Client: The target is a NIPSNAP family protein from Micrococcales: MTFELRTYRSTPGRIDSLLARFRDHTDAIFATHGMVSLGYWVSDSDADTLIYVLRHDGDPALNWAAFQADPAWQAAKATSIEGGEIVADIQSIMMSPTDFSRAM

The starting minibinder is: DSNVKEVKKAIKEVIKEAEKKSPREAVELYIDFLSEYVRLLAKSENPKDKKLYRKLAEILVKVDDQAESASYKYEEVARAGKKGLEEILSQ

Predicted starting complex, target first:
Amino acid sequence: MTFELRTYRSTPGRIDSLLARFRDHTDAIFATHGMVSLGYWVSDSDADTLIYVLRHDGDPALNWAAFQADPAWQAAKATSIEGGEIVADIQSIMMSPTDFSRAM
Amino acid sequence: DSNVKEVKKAIKEVIKEAEKKSPREAVELYIDFLSEYVRLLAKSENPKDKKLYRKLAEILVKVDDQAESASYKYEEVARAGKKGLEEILSQ
Repeated sequence: MTFELRTYRSTPGRIDSLLARFRDHTDAIFATHGMVSLGYWVSDSDADTLIYVLRHDGDPALNWAAFQADPAWQAAKATSIEGGEIVADIQSIMMSPTDFSRAM
Repeated sequence: DSNVKEVKKAIKEVIKEAEKKSPREAVELYIDFLSEYVRLLAKSENPKDKKLYRKLAEILVKVDDQAESASYKYEEVARAGKKGLEEILSQ
């Protein structure tokens, strides 16, 4: 299993639209591609920053390709940006658990 | 038995069409193209198709990630998509 830390910064004032896309579409679509979310957080110091952690069952690069090729994802993305872009920046850090992590 | 020749022909066609479009439209066209062929080739058991699948998958992830972020200009993303597809043609 491989873990991935994802940090999304919304475009100014668009954090609610970004959260809605994850809540209503992205999270469920992840689950169909071996991508299991462990949690979603908004930064207390920056209300436009969403942070989440994925567990990848399988190869993360292939999981992302399958997710991004999914027509359900492409439709959700297209709808979410009808009023303009909602994501300003995306960062990713691939992670391995330490031996003192609680079971995940 | 392999789809490589058909996909390479389609790559030439999508690059030609994308060059007639605005940068944003070119990126959308590349993502649509890559999404379609990644899905198609994922089903194939032919080893040449599997090799092509992995190359197209890598391009899709890069282009779609860059297009998602406002920190990349559409011109830059379109160039990355074209470059990745042209590298497939040279192999």

Where do they meet?

Consultant: The binder's second and third helices lie against a helical stretch of the target that includes L62, W64, A65, Q68 and A69. The end of the third helix approaches the target's R21 and K77, and the following loop runs alongside the target's V87 and A88. All structures and binding effects here are predictions, with no binder made or tested. Each variant carries a mutation in the binder and is compared with the template, the best design so far.

Client: What does A70→S do, in that loop?

Consultant: Predicted binding is about the same, so the template stays. Alanine's backbone hydrogen bond to the target's V87 gives way to light contact with E85, V87 and A88, at no evident cost.

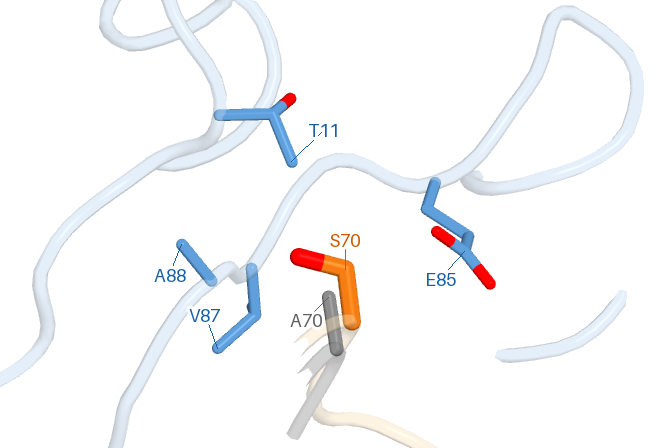
A70→S near the target's T11, E85, V87 and A88, with the old side chain gray, the new one orange and target residues blue. Dashes in these pictures mark polar contacts in a single prediction; the text follows the consensus of the predictions, so the two can differ.

Client: And L60→A, in the third helix?

Consultant: The predicted effect is neutral. Leucine rests against the target's Q68 and A69, while alanine only grazes Q68. The binder's S35, R39 and V61 also lose contacts, and its D65 gains one with the target's I90. These changes don't explain why the loss is tolerated, and leucine stays.

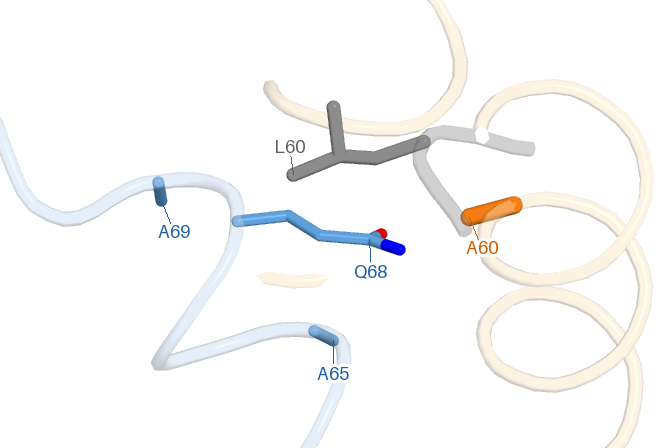
L60→A with the target's A65, Q68 and A69.

Client: What about E68→M, at the end of that helix?

Consultant: This variant is predicted to bind more weakly and is set aside. Glutamate forms a salt bridge with the target's R21 and lies against V87 and I90. Methionine trades these for packing on the target's W73, which apparently cannot make up for the missing charge pair.

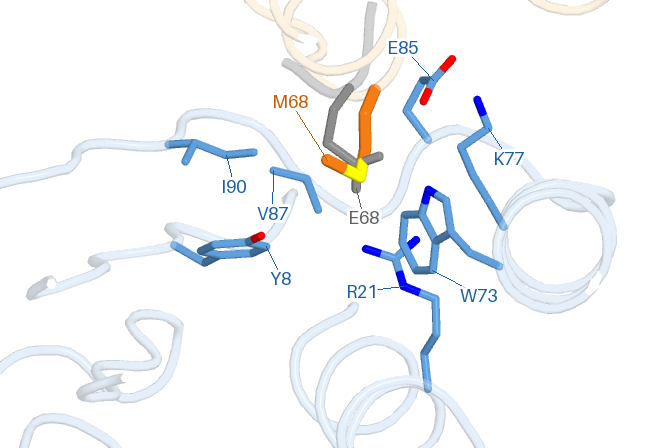
E68→M among the target's R21, W73, V87 and I90.

Client: How does D65→E fare, in the same helix?

Consultant: It is predicted to bind more tightly and becomes the template. Aspartate hydrogen-bonds to the target's Q68. Glutamate instead forms a salt bridge with the target's R6 and packs against I90. The charge is unchanged, so the likely advantage is reach: one more methylene brings the carboxylate to the arginine.

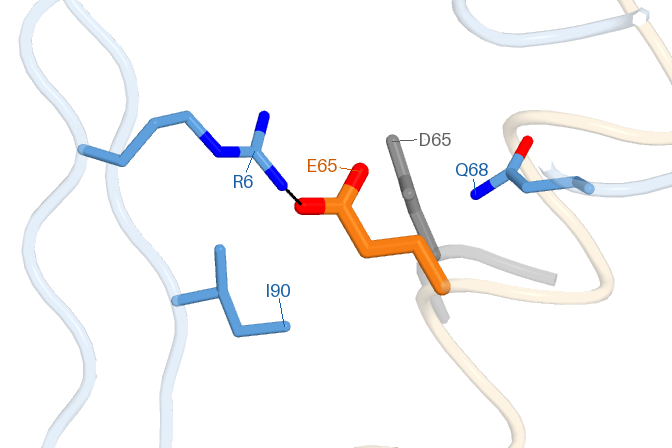
D65→E with the target's R6, Q68 and I90.

Client: And A67→S, two residues along?

Consultant: The predicted effect is positive, so S67 joins E65 in the template. Alanine only brushes the target's E85, whereas serine hydrogen-bonds to the target's K77. A hydroxyl offers that lysine a partner with little added bulk, which seems to outweigh a lost hydrogen bond between the binder's Y74 and the target's E85.

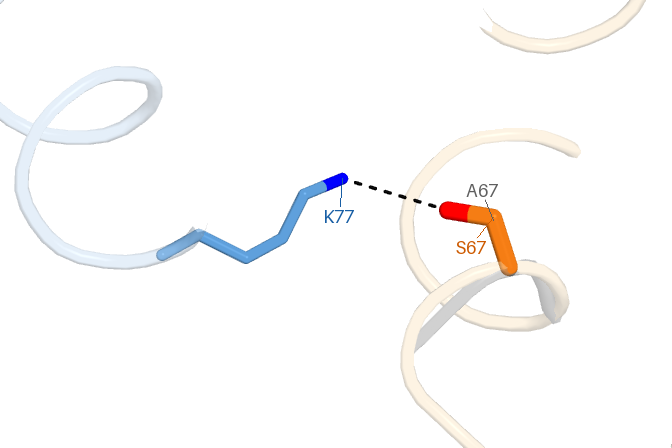
A67→S beside the target's K77.

Client: What happens with S69→A, in the loop?

Consultant: Binding is expected to stay much the same, and serine is kept. Its hydrogen bond to the backbone of the target's A88 disappears, leaving alanine loosely touching V87, A88 and D89. That bond looks dispensable, perhaps because neighboring backbone bonds also hold the loop.

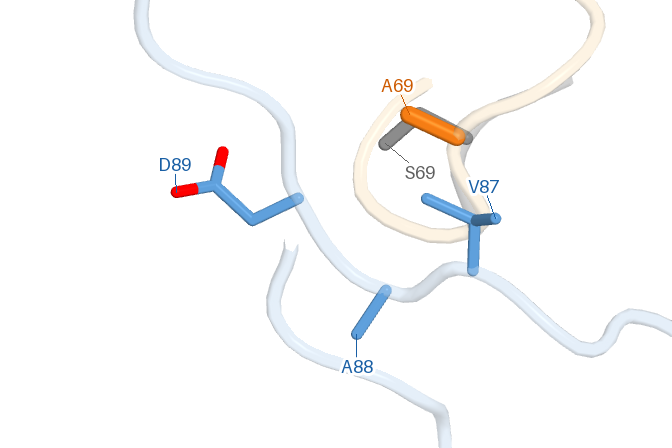
S69→A alongside the target's V87, A88 and D89.

Client: What of A42→M, in the second helix?

Consultant: There is no real predicted change, and the template stands. Alanine has no lasting contact with the target, and even the longer methionine only skims the target's A66, probably burying too little surface to matter.

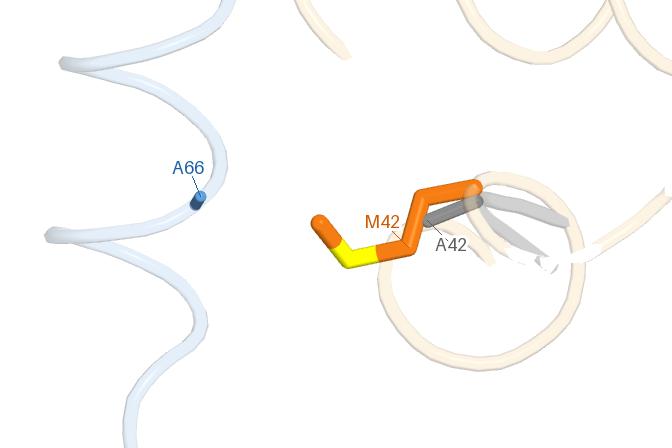
A42→M near the target's A66.

Client: And Y74→R, in the fourth helix?

Consultant: Predicted binding holds level, so tyrosine stays. Arginine could in principle pair with the target's E85, but like tyrosine it makes only glancing contact. A nearby opposite charge does not guarantee a salt bridge.

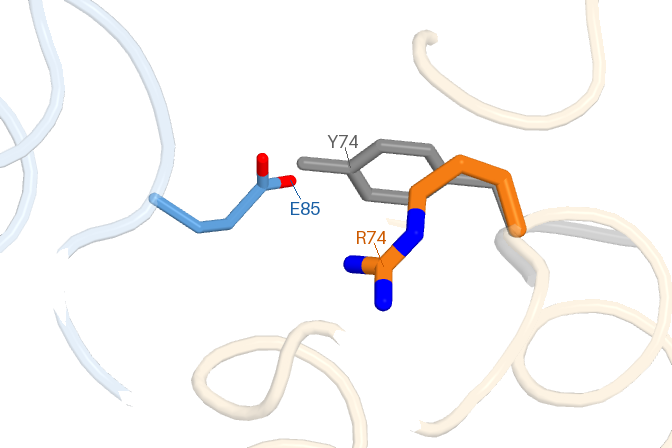
Y74→R near the target's E85.

Client: What does A70→S do on the current template?

Consultant: Its predicted effect is neutral, and it is not adopted. This time serine keeps the hydrogen bond to the target's V87. That bond joins two backbones, so either side chain can accompany it.

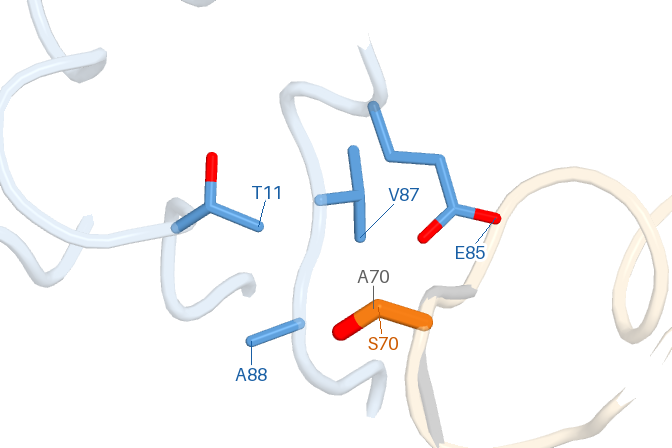
A70→S with the target's T11, E85, V87 and A88.

Client: How about R24→Q, in the second helix?

Consultant: The variant is predicted to bind about as well as the template, which stays. Arginine just reaches the target's I81, and the shorter, uncharged glutamine has no persistent contact. There seems to be little here to lose.

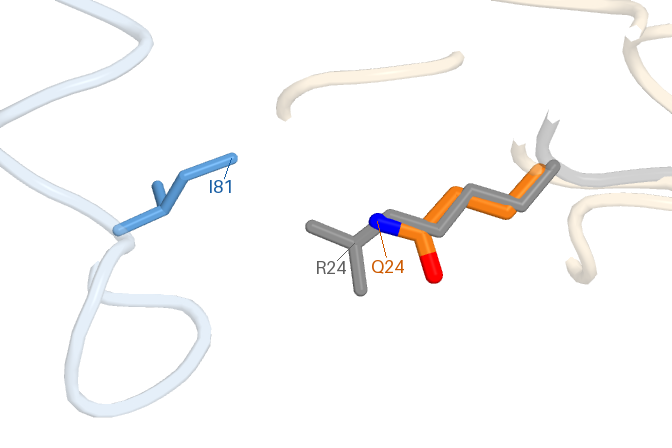
R24→Q near the target's I81.

Client: And E68→W?

Consultant: The predicted effect is strongly negative, so glutamate remains. Tryptophan packs widely, against the target's Y8, W73, K77, V87 and I90, but gives up the salt bridge to R21. The binder's S67 also loses its hydrogen bond to the target's K77. Together with the methionine result, this suggests that the charge matters more than hydrophobic contact, and that a bulky ring disturbs its neighbors too.

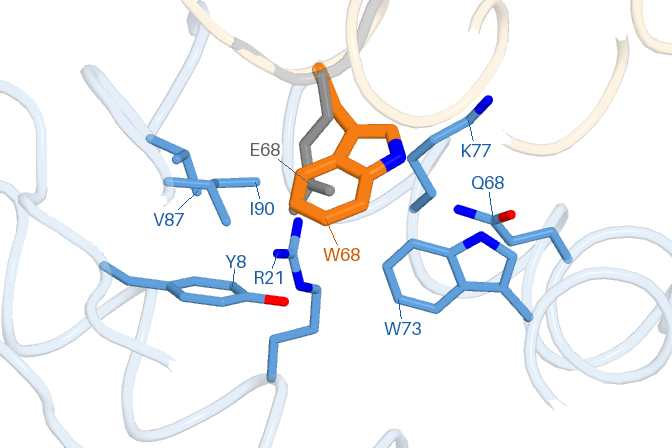
E68→W among the target's Y8, R21, W73, K77, V87 and I90.

Client: What about Y74→W?

Consultant: Predicted binding hardly moves, and the template is unchanged. The larger ring only brushes the target's E85, as tyrosine and arginine do, so this position appears peripheral.

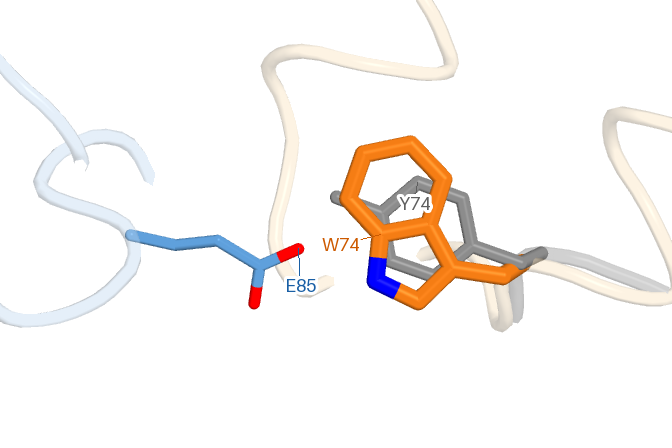
Y74→W near the target's E85.

Client: How does D64→S fare, in the third helix?

Consultant: This variant is predicted to bind more tightly and is the new template. Aspartate hydrogen-bonds to the target's Q68, W73 and Q74 and forms a salt bridge with K77. Serine gives those up but still packs against Q68, and its backbone hydrogen-bonds to K77.

Elsewhere, the binder's S35 gains a hydrogen bond to the target's Q74, while the binder's L60 and E68 gain packing on the target's A65 and K77, respectively. The binder's V38 and R39 lose packing around the target's A69 and P71. A smaller, neutral residue may let the helices settle better, or cost less to shield from water, but the contacts alone don't settle why it helps.

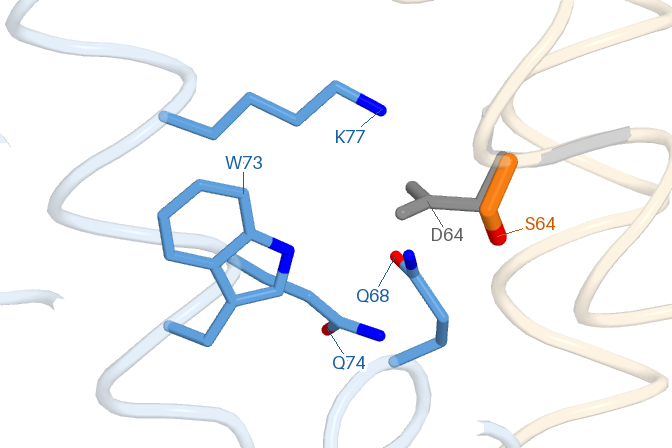
D64→S with the target's Q68, W73, Q74 and K77.

Client: And A42→M with S64 in place?

Consultant: The predicted effect is again neutral, so alanine stays. Methionine still does no more than graze the target's A66, which alanine does not reach.

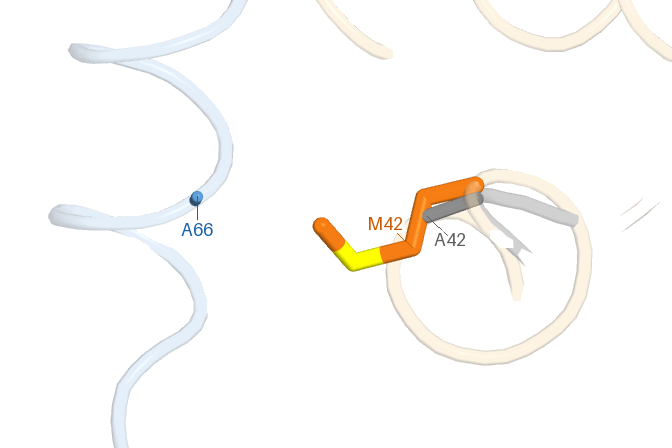
A42→M near the target's A66.

Client: What does E65→K do?

Consultant: It is predicted to bind more weakly and is dropped. Lysine packs against the target's I90 but cannot keep glutamate's salt bridge with R6, and the binder's L60 loses its packing on the target's A65. A positive charge near arginine is probably unfavorable. Taken with the aspartate, this suggests the position needs both length and a negative charge.

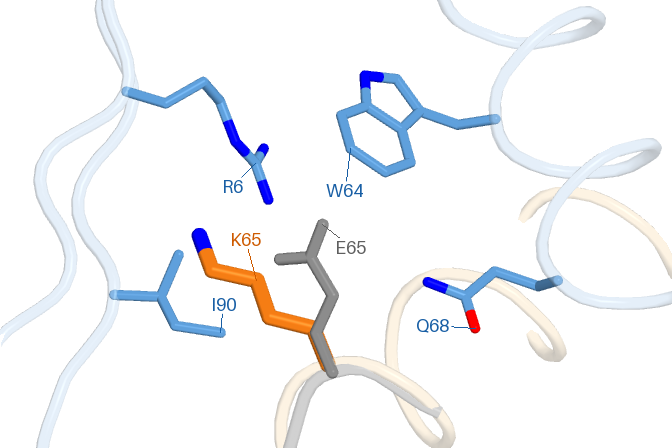
E65→K with the target's R6, W64, Q68 and I90.

Client: And A70→S on this template?

Consultant: Once more, no appreciable change is predicted, and alanine is retained. The backbone bond to the target's V87 persists, and the hydroxyl adds no evident interaction.

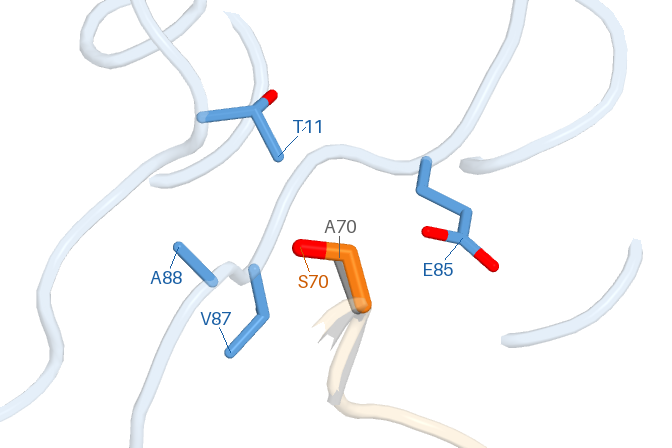
A70→S beside the target's T11, E85, V87 and A88.

Client: What about Y53→H, early in the third helix?

Consultant: Expected binding is similar, so the template keeps tyrosine. Both rings lie against the target's L62, and the smaller one apparently covers that leucine well enough.

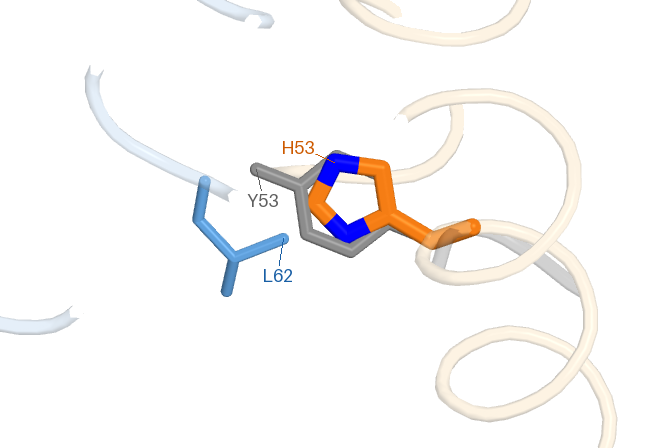
Y53→H against the target's L62.

Client: And A57→R, one turn along?

Consultant: The predicted effect is severely negative, and alanine stays. Alanine lightly touches the target's L62 and A65. With arginine, no reliable binding arrangement emerges, so its contacts are unknown. Plausibly, a long, charged side chain has no room where the helices come so close.

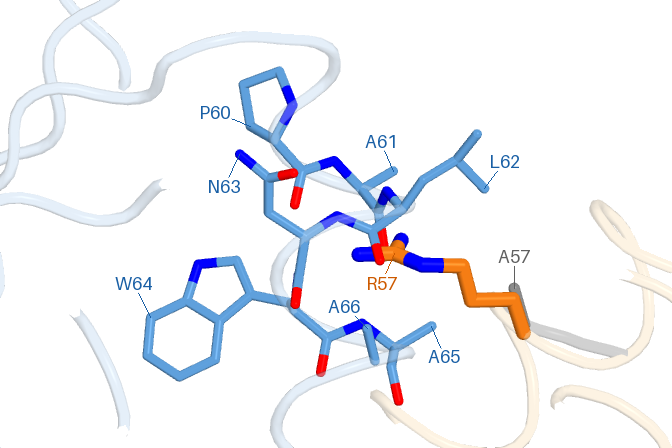
A57→R laid onto the template's pose, near the target's A61, L62, W64 and A65.

Client: How does R24→M do?

Consultant: Its predicted effect is negligible, and arginine stays. Methionine loses the faint contact with the target's I81 and finds no stable replacement. As with glutamine, the side chain seems to lie outside the working interface.

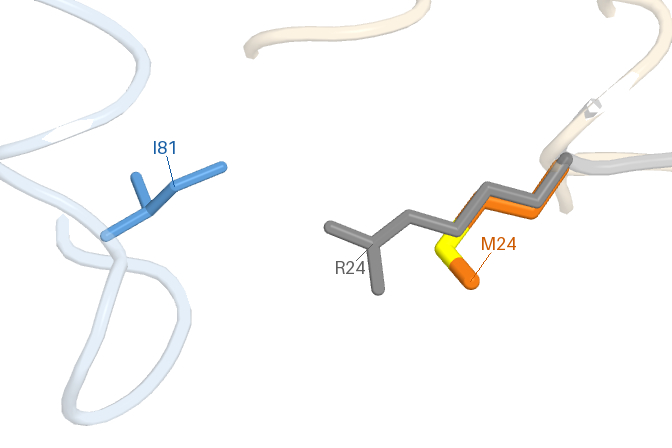
R24→M near the target's I81.

Client: Which design is best overall?

Consultant: The one carrying D64→S + D65→E + A67→S. It is predicted to bind much more tightly than the starting design, and its interface is modelled with confidence.

Its sequence is: DSNVKEVKKAIKEVIKEAEKKSPREAVELYIDFLSEYVRLLAKSENPKDKKLYRKLAEILVKVSEQSESASYKYEEVARAGKKGLEEILSQ

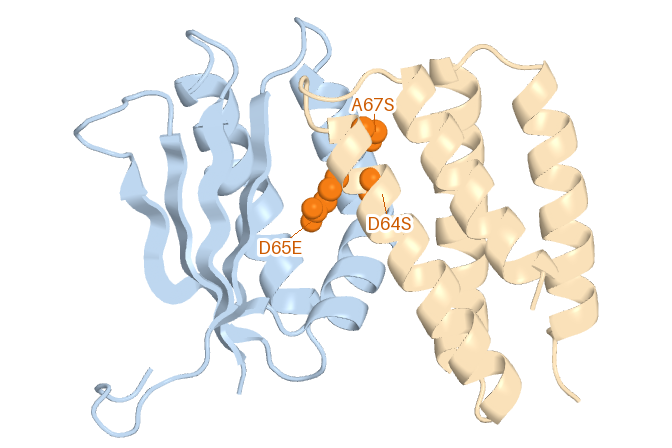
The final complex, with the target pale blue, the binder pale orange and side chains that differ from the start as orange spheres.

Client: So what does this target want from a binder?

Consultant: The predictions favor glutamates at binder positions 65 and 68, paired with the target's R6 and R21. They also favor serines at 64 and 67, where the backbone of one and the hydroxyl of the other can meet the target's K77.

Around that polar center, the binder's Y53, L60 and V61 pack along the target's surface from L62 to A69, though histidine at 53 and alanine at 60 are tolerated. The binder's R54 pairs with the target's D59, and its S35 and R39 hydrogen-bond to the target's Q74 and A69. Binder residues 69 to 71 hold the backbone of the target's V87 and A88, with alanine or serine serving at 69 and 70. The substitutions at binder positions 24, 42 and 74 offer no predicted gain.

The predictions argue against a hydrophobic replacement at 68, especially a bulky one, and against a positive charge at 65. They favor keeping 57 small, since arginine there leaves no convincing complex.